Scientist: A cysteine sits among tyrosines and other hydrophobic residues at this site on a bacterial ADP ribosyltransferase domain-containing protein. The binder is a 64-residue minibinder.

Target: MKPLLFYRLKELLTNTGADWDKLAPTINNAIDFAHEYINSEPVKKIDVFHYSLEYCLAHSGESLNEHFRNDRLYDEDIDIANMVSTHSCKKDLVLYRGICDYVYDLMIQNAKNLSDIDLFEKGYMQCSLVKGHELNYKTKLRIYVPKGSTVIYLGNVNDEQGYYEVDIQHGAKLKIISIDKNYINCKLLETA

Starting binder: RERNARDLFIRSALGLRRKYGPRITDEHRARLRAIKAEADRHDDDPAVVRRVREVFRDIKAELQ

Co-folded model of the target and the binder:
């Protein structure tokens, strides 16, 4: 990983952040955007036999991340990952994620001996489709997600409409392109 | 280790239905309903987490 000043100068010369923001929807058309380019509105159905995949991701995200980040997977974790793997975006996206210092440091540590990888998230990346609707942490990622990447739109299955949540499949490997005042601008290279 | 019995139940139930849905019997459903009720009442109890895992393991073995 290069020093901060390098990435700040690169952003000054390229204007990456503003260019990428053009790919994200506004709050007023985010749901229609998700339906057109990611997946239709999920139905949660809450009884013993009718949970949706999206409901499981929204409800169990912290547990899933603990398991994947520590390499302690149960069969149901693997089943969830396999179901997510059939989902992909139909165009290039830009997603926004606030992360705490612990998660950021862990992503750097996970990537330390990997060639051309700056950040490595072993769990799921829970992102917002709408700029500014991500959690308000000090560290924020702006993530360029190429068409065909494995992502899933969770809808309102957890009754948290303000998030416009899109999850990136576990094992996301990112390259830092530039850093502006508010965001680390990253490209998604692959997922597991 | 898993810390929430309700979260574990939800993920496990989805997986079980996807793989074995047509073969799940009414007897299996009764066991699943009972452990779901326990998981909803005591979602942070490690003993309940263990019992949820045991119920799903036993049903999977009967279906394999």
């Amino acid at each position: 990983m290069k020093p901060l000043l390098f990435y700040r100068l690169k952003e000054l010369l390229t204007n990456t952040g503003a260019d990428w923001d053009k790919l994200a929807p506004t709050i007023n058309n985010a749901i229609d955007f998700a339906h057109e380019y990611i997946n239709s509105e999920p139905v949660k159905k809450i009884d013993v036999f009718h949970y949706s995949l999206e409901y499981c991701l929204a409800h169990s995200g912290e547990s899933l991340n603990e398991h994947f980040r520590n390499d302690r997977l149960y069969d149901e974790d693997i089943d969830i990952a396999n179901m997510v793997s059939t989902h992909s975006c139909k165009k290039d996206l830009v997603l926004y994620r606030g992360i705490c210092d612990y998660v950021y440091d862990l992503m750097i540590q996970n990537a330390k001996n990997l060639s051309d990888i700056d950040l490595f998230e072993k769990g799921y990346m829970q992102c917002s489709l709408v700029k500014g609707h991500e959690l308000n942490y000090k560290t924020k990622l702006r993530i360029y997600v190429p068409k065909g990447s494995t992502v899933i739109y969770l809808g309102n299955v957890n009754d948290e409409q303000g998030y416009y949540e899109v999850d990136i499949q576990h094992g996301a490997k990112l390259k830092i392109i530039s850093i502006d005042k508010n965001y680390i601008n990253c490209k998604l290279l692959e997922t597991a | 280790r898993e810390r929430n019995a309700r979260d574990l139940f939800i993920r496990s139930a989805l997986g079980l239905r996807r793989k074995y849905g047509p073969r799940i019997t009414d007897e299996h459903r009764a066991r699943l309903r009972a452990i779901k009720a326990e998981a909803d009442r005591h979602d942070d109890d490690p003993a309940v987490v263990r019992r949820v895992r045991e119920v799903f393991r036993d049903i999977k073995a009967e279906l394999q």

Colleague: The binder's first helix lies across that cysteine, the target's Cys56. Structures and outcomes here are computed rather than measured, with each effect drawn from comparing predicted interfaces. Each candidate mutates the baseline, the best binder so far, and is judged against it.

Scientist: Would you keep or drop glutamine in place of Glu2 with tyrosine in place of Phe9?

Colleague: Drop it; predicted binding suffers. Glu2, in the opening loop, hydrogen-bonds to the target's Ser63 and His67, while first-helix Phe9 rests against target Val48 and Tyr51. The candidate cannot be placed reliably, and neither mutation can be singled out.

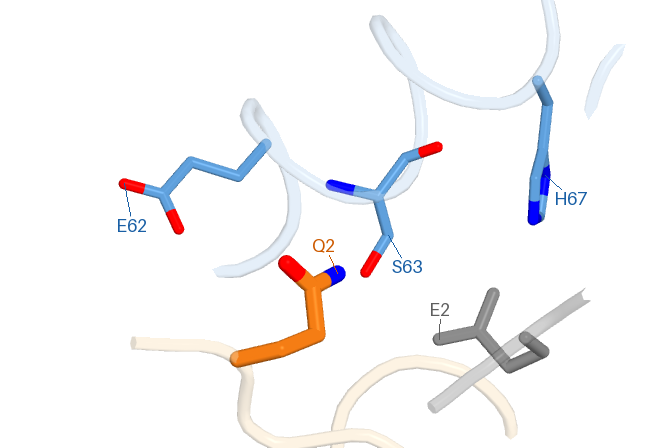
Glutamine (orange) in place of Glu2 (gray), overlaid on the baseline pose, with target Glu62, Ser63 and His67 (blue). Only one of the repeated predictions is pictured each time, with dashes for its possible hydrogen bonds; only those that persist from model to model count as bonds in the text.

Scientist: Tell me if tryptophan in place of both Phe9 and Leu14 compromises binding.

Colleague: Yes, modelled binding is compromised. First-helix Leu14 nestles against the target's Leu53, Cys56 and Met83. Two bulky rings may crowd this face, though there is no dependable pose to confirm it.

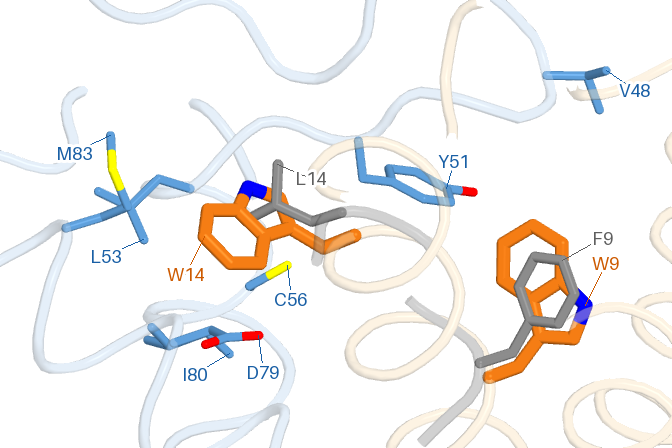
Tryptophan in place of Phe9 and Leu14, with target Val48, Tyr51, Leu53, Cys56 and Met83.

Scientist: Summarise the consequence of threonine in place of Ser12.

Colleague: Essentially unaltered binding is predicted. Either side chain only grazes the target's Glu76 from the first helix, so serine stays.

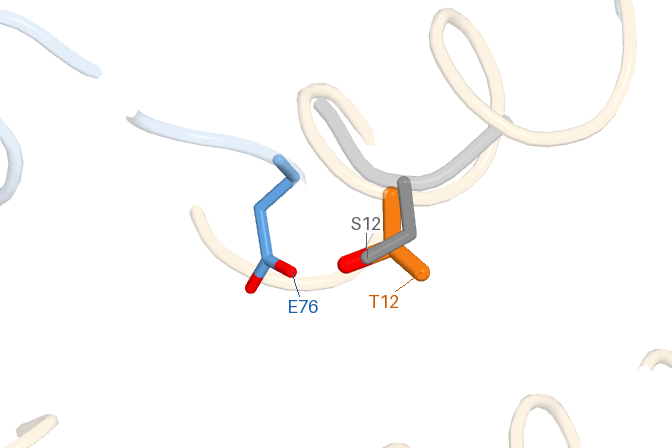
Threonine in place of Ser12, with target Glu76.

Scientist: Will methionine in place of Ile10 let the binder engage more strongly?

Colleague: No, about as strongly, by prediction. Both reach from the first helix to the target's Tyr51, Tyr55, Cys56 and His59, suggesting this patch accepts either hydrophobic shape. Isoleucine stays.

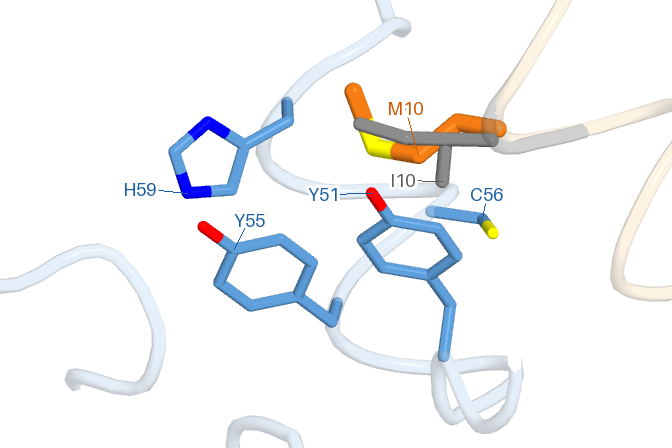
Methionine in place of Ile10, with target Tyr51, Tyr55, Cys56 and His59.

Scientist: Keep or drop leucine in place of Arg1 with asparagine in place of Asp7?

Colleague: Either way; computed binding hardly shifts, so the baseline stands. The binder's first residue only skims the target in both versions. Position 7, on the first helix, keeps its hydrogen bond to target Ser60, plausibly because that bond involves the backbone.

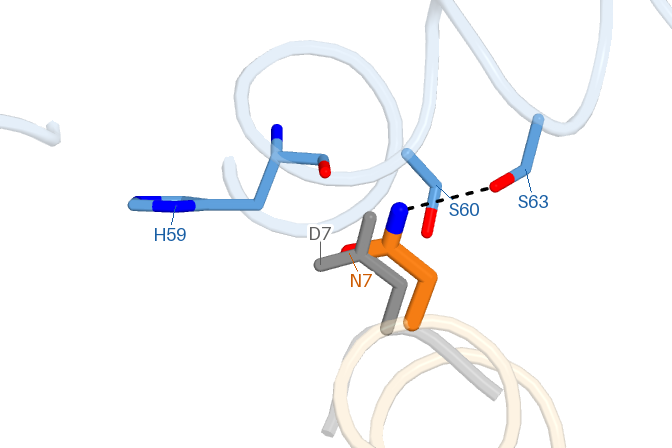
Asparagine in place of Asp7, with target His59, Ser60 and Ser63.

Scientist: Does serine in place of Leu14, with glutamate in place of Arg33, compromise binding?

Colleague: Yes, severely in the prediction, which finds no convincing pose. Small, polar serine probably cannot cover leucine's hydrophobic patch. Second-helix Arg33 only brushes the target's Val48 and Phe49, but its charge reversal could also contribute.

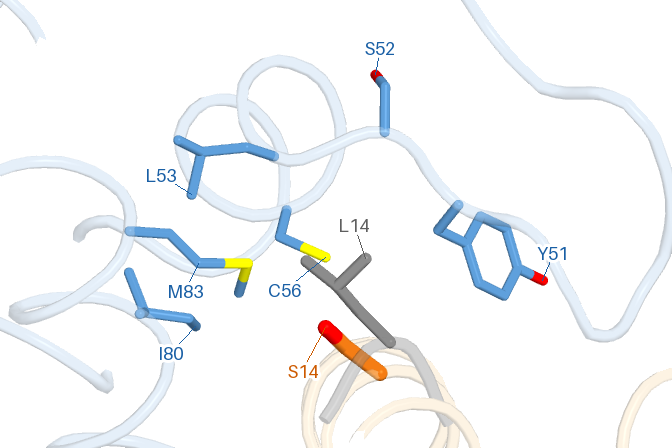
Serine in place of Leu14, with target Leu53, Cys56 and Met83.

Scientist: Sum up the effect of valine in place of Gly15.

Colleague: Greatly enhanced predicted binding, making this the baseline. Glycine scarcely reaches the target's Asp79, whereas valine rests against both that residue and target Glu76. It probably fills a gap, and replacing flexible glycine may also steady the first helix.

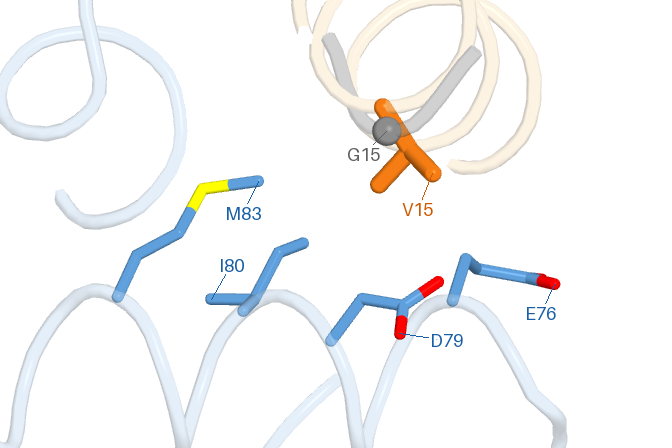
Valine in place of Gly15, with target Glu76, Asp79, Ile80 and Met83.

Scientist: Will lysine in place of Arg3 give a stronger hold?

Colleague: No, a similar hold is expected, and arginine stays. Lysine loses this loop's salt bridge to the target's Glu66, which suggests the bridge contributes little.

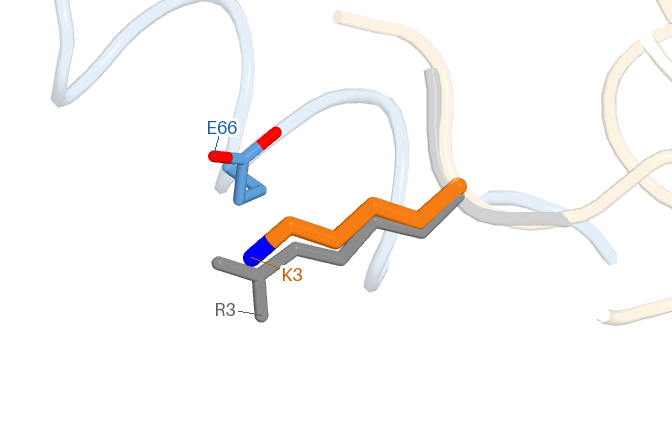
Lysine in place of Arg3, with target Glu66.

Scientist: Would you keep or drop isoleucine in place of Arg11?

Colleague: Either way; modelled binding is about level, so arginine remains. Isoleucine gives up salt bridges to the target's Glu76 and Asp77 but still meets its Cys56, Ser60, Leu64 and Ile80. Packing may matter more than charge at this first-helix position, although the binder's opening loop also changes contacts.

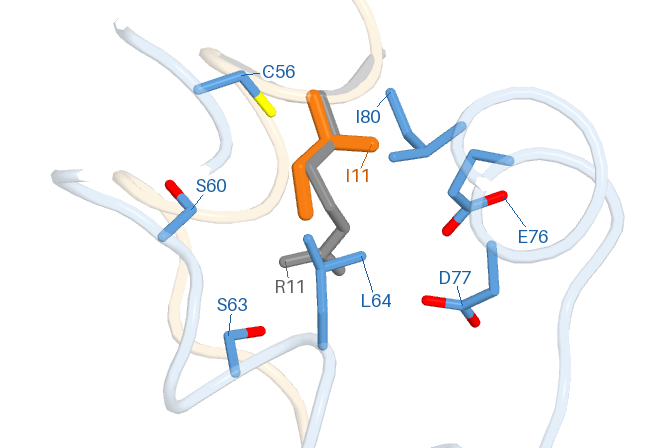
Isoleucine in place of Arg11, with target Cys56, Leu64, Glu76, Asp77 and Ile80.

Scientist: Tell me if aspartate in place of Glu2, with serine in place of Leu14, compromises binding.

Colleague: Yes, predicted binding falls sharply, leaving no trustworthy pose. In this baseline, Glu2 hydrogen-bonds to the target's His67 and Tyr74, so shortening it might matter. Still, both candidates carrying Ser14 fare badly, which points toward lost hydrophobic packing without isolating it.

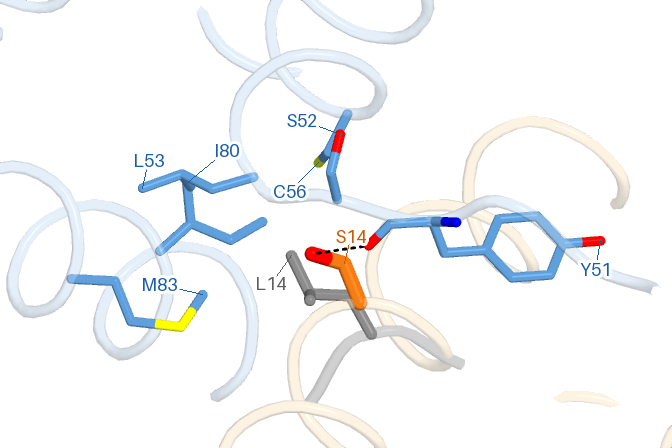
Serine in place of Leu14, with target Ser52, Leu53, Cys56 and Met83.

Scientist: Summarise what methionine in place of Leu32 does.

Colleague: It leaves computed binding much the same. Either hydrophobic side chain leans from the second helix onto the target's loop residue Phe49. Leucine stays.

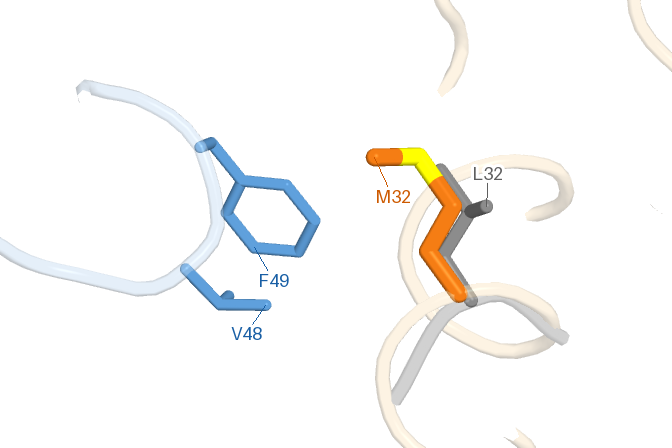
Methionine in place of Leu32, with target Val48 and Phe49.

Scientist: Will phenylalanine in place of Leu14 make the binder engage more strongly?

Colleague: No, far less strongly, by prediction. The ring keeps leucine's contacts with target Ser52, Leu53, Cys56 and Met83 and adds Tyr51 and Ile80, so those contacts don't explain the loss. Its bulk may shift the helix, since the binder's Asp7, Phe9 and Arg11 each lose a contact.

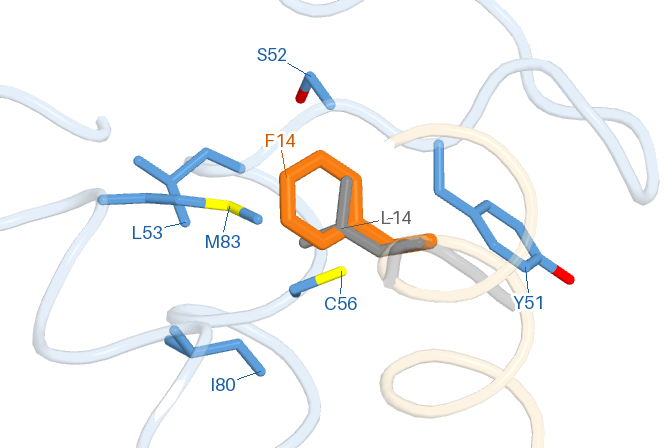
Phenylalanine in place of Leu14, with target Tyr51, Leu53, Cys56, Ile80 and Met83.

Scientist: Keep or drop histidine in place of Arg11 with aspartate in place of Leu14?

Colleague: Drop it; modelled binding suffers badly, and the binder's placement is uncertain. Aspartate would bring charge into a hydrophobic patch, while histidine is unlikely to keep arginine's salt bridges or reach. Either could contribute.

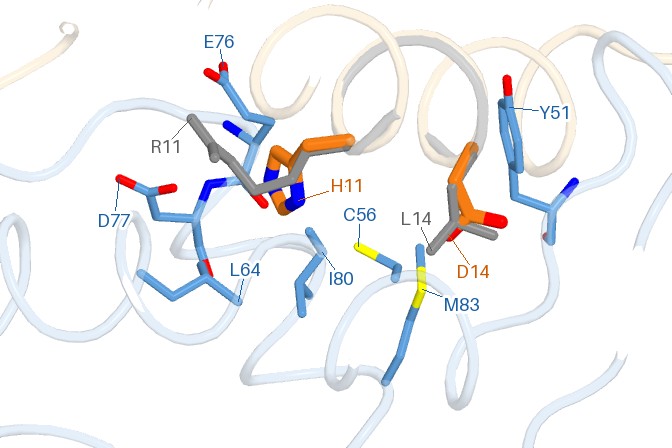
Histidine in place of Arg11 and aspartate in place of Leu14, overlaid on the baseline pose, with target Cys56, Glu76, Asp77 and Met83.

Scientist: Does isoleucine in place of Leu14, with leucine in place of Val15, compromise binding?

Colleague: Yes, a large loss is predicted, with no reliable pose. Both positions stay hydrophobic, so shape is the likely problem. Isoleucine branches nearer the backbone, and leucine needs more room than valine beside the target's Glu76 and Asp79. Their effects can't be separated.

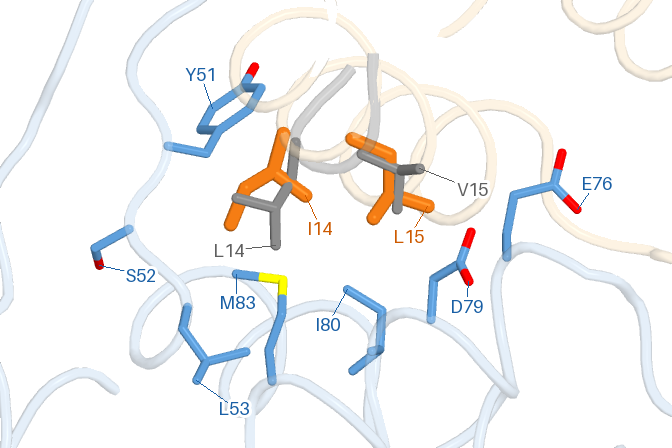
Isoleucine in place of Leu14 and leucine in place of Val15, with target Leu53, Glu76, Asp79 and Met83.

Scientist: Summarise the consequence of leucine in place of Ser12 with glutamine in place of Arg17.

Colleague: Enhanced predicted binding, so both join the baseline. Leucine settles against the target's Glu76, which serine hardly reaches. Further along the first helix, glutamine loses arginine's hydrogen bond to the backbone of target Tyr51, but keeps target His50 and adds Phe49. Extra packing may explain the gain, though the credit belongs to the pair.

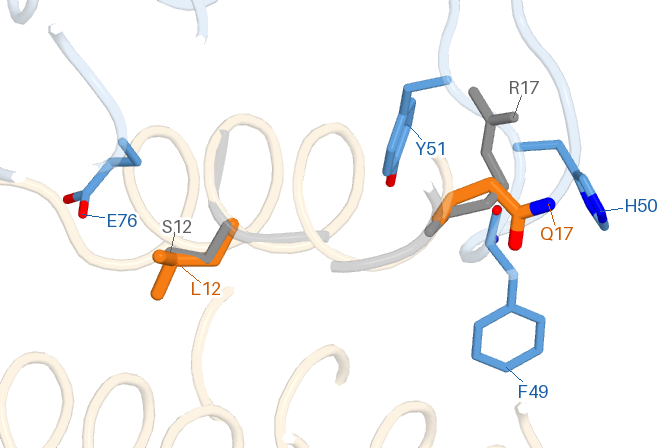
Leucine in place of Ser12 and glutamine in place of Arg17, with target Phe49, His50, Tyr51 and Glu76.

Scientist: Will alanine in place of Arg33 let the binder engage more strongly?

Colleague: No, it is expected to bind about as strongly. Alanine still touches the target's Phe49, suggesting the long, charged side chain is dispensable. The baseline keeps arginine.

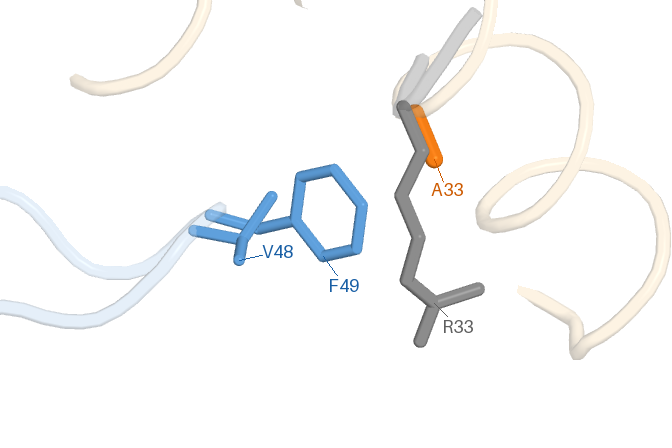
Alanine in place of Arg33, with target Val48 and Phe49.

Scientist: Which design is best overall?

Colleague: The one with valine in place of Gly15, leucine in place of Ser12 and glutamine in place of Arg17. Its interface is confidently modelled, and its predicted binding is far better than the starting binder's.

Final binder: RERNARDLFIRLALVLQRKYGPRITDEHRARLRAIKAEADRHDDDPAVVRRVREVFRDIKAELQ

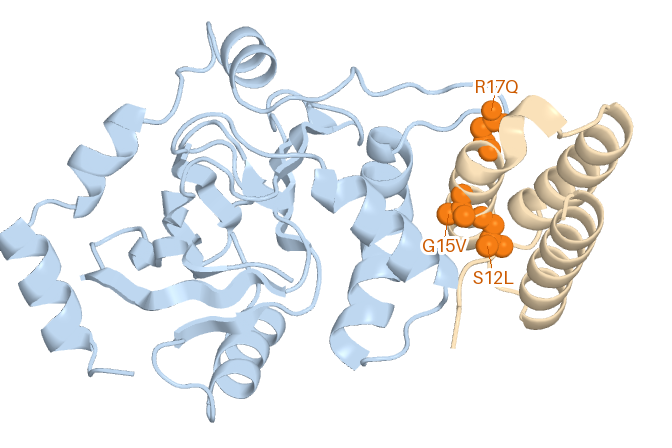
The final complex, with the target pale blue, the binder pale orange and the mutated side chains as orange spheres.

Scientist: What does this target want from a binder?

Colleague: The predictions favor a closely fitted, largely hydrophobic face on the first helix. They prefer leucine at binder position 14, against target Leu53, Cys56 and Met83, and compact valine at 15, against target Glu76 and Asp79. The binder's Leu12 and Gln17 help as a pair. Its position 10 accepts isoleucine or methionine, 11 accepts arginine or isoleucine, and second-helix 32 accepts leucine or methionine against target Phe49.

They give little reason to chase individual salt bridges. Above all, they advise against leaving glycine at 15 or disturbing Leu14: phenylalanine there is costly by itself, and every candidate with a polar, charged, bulkier or differently branched replacement fares worse.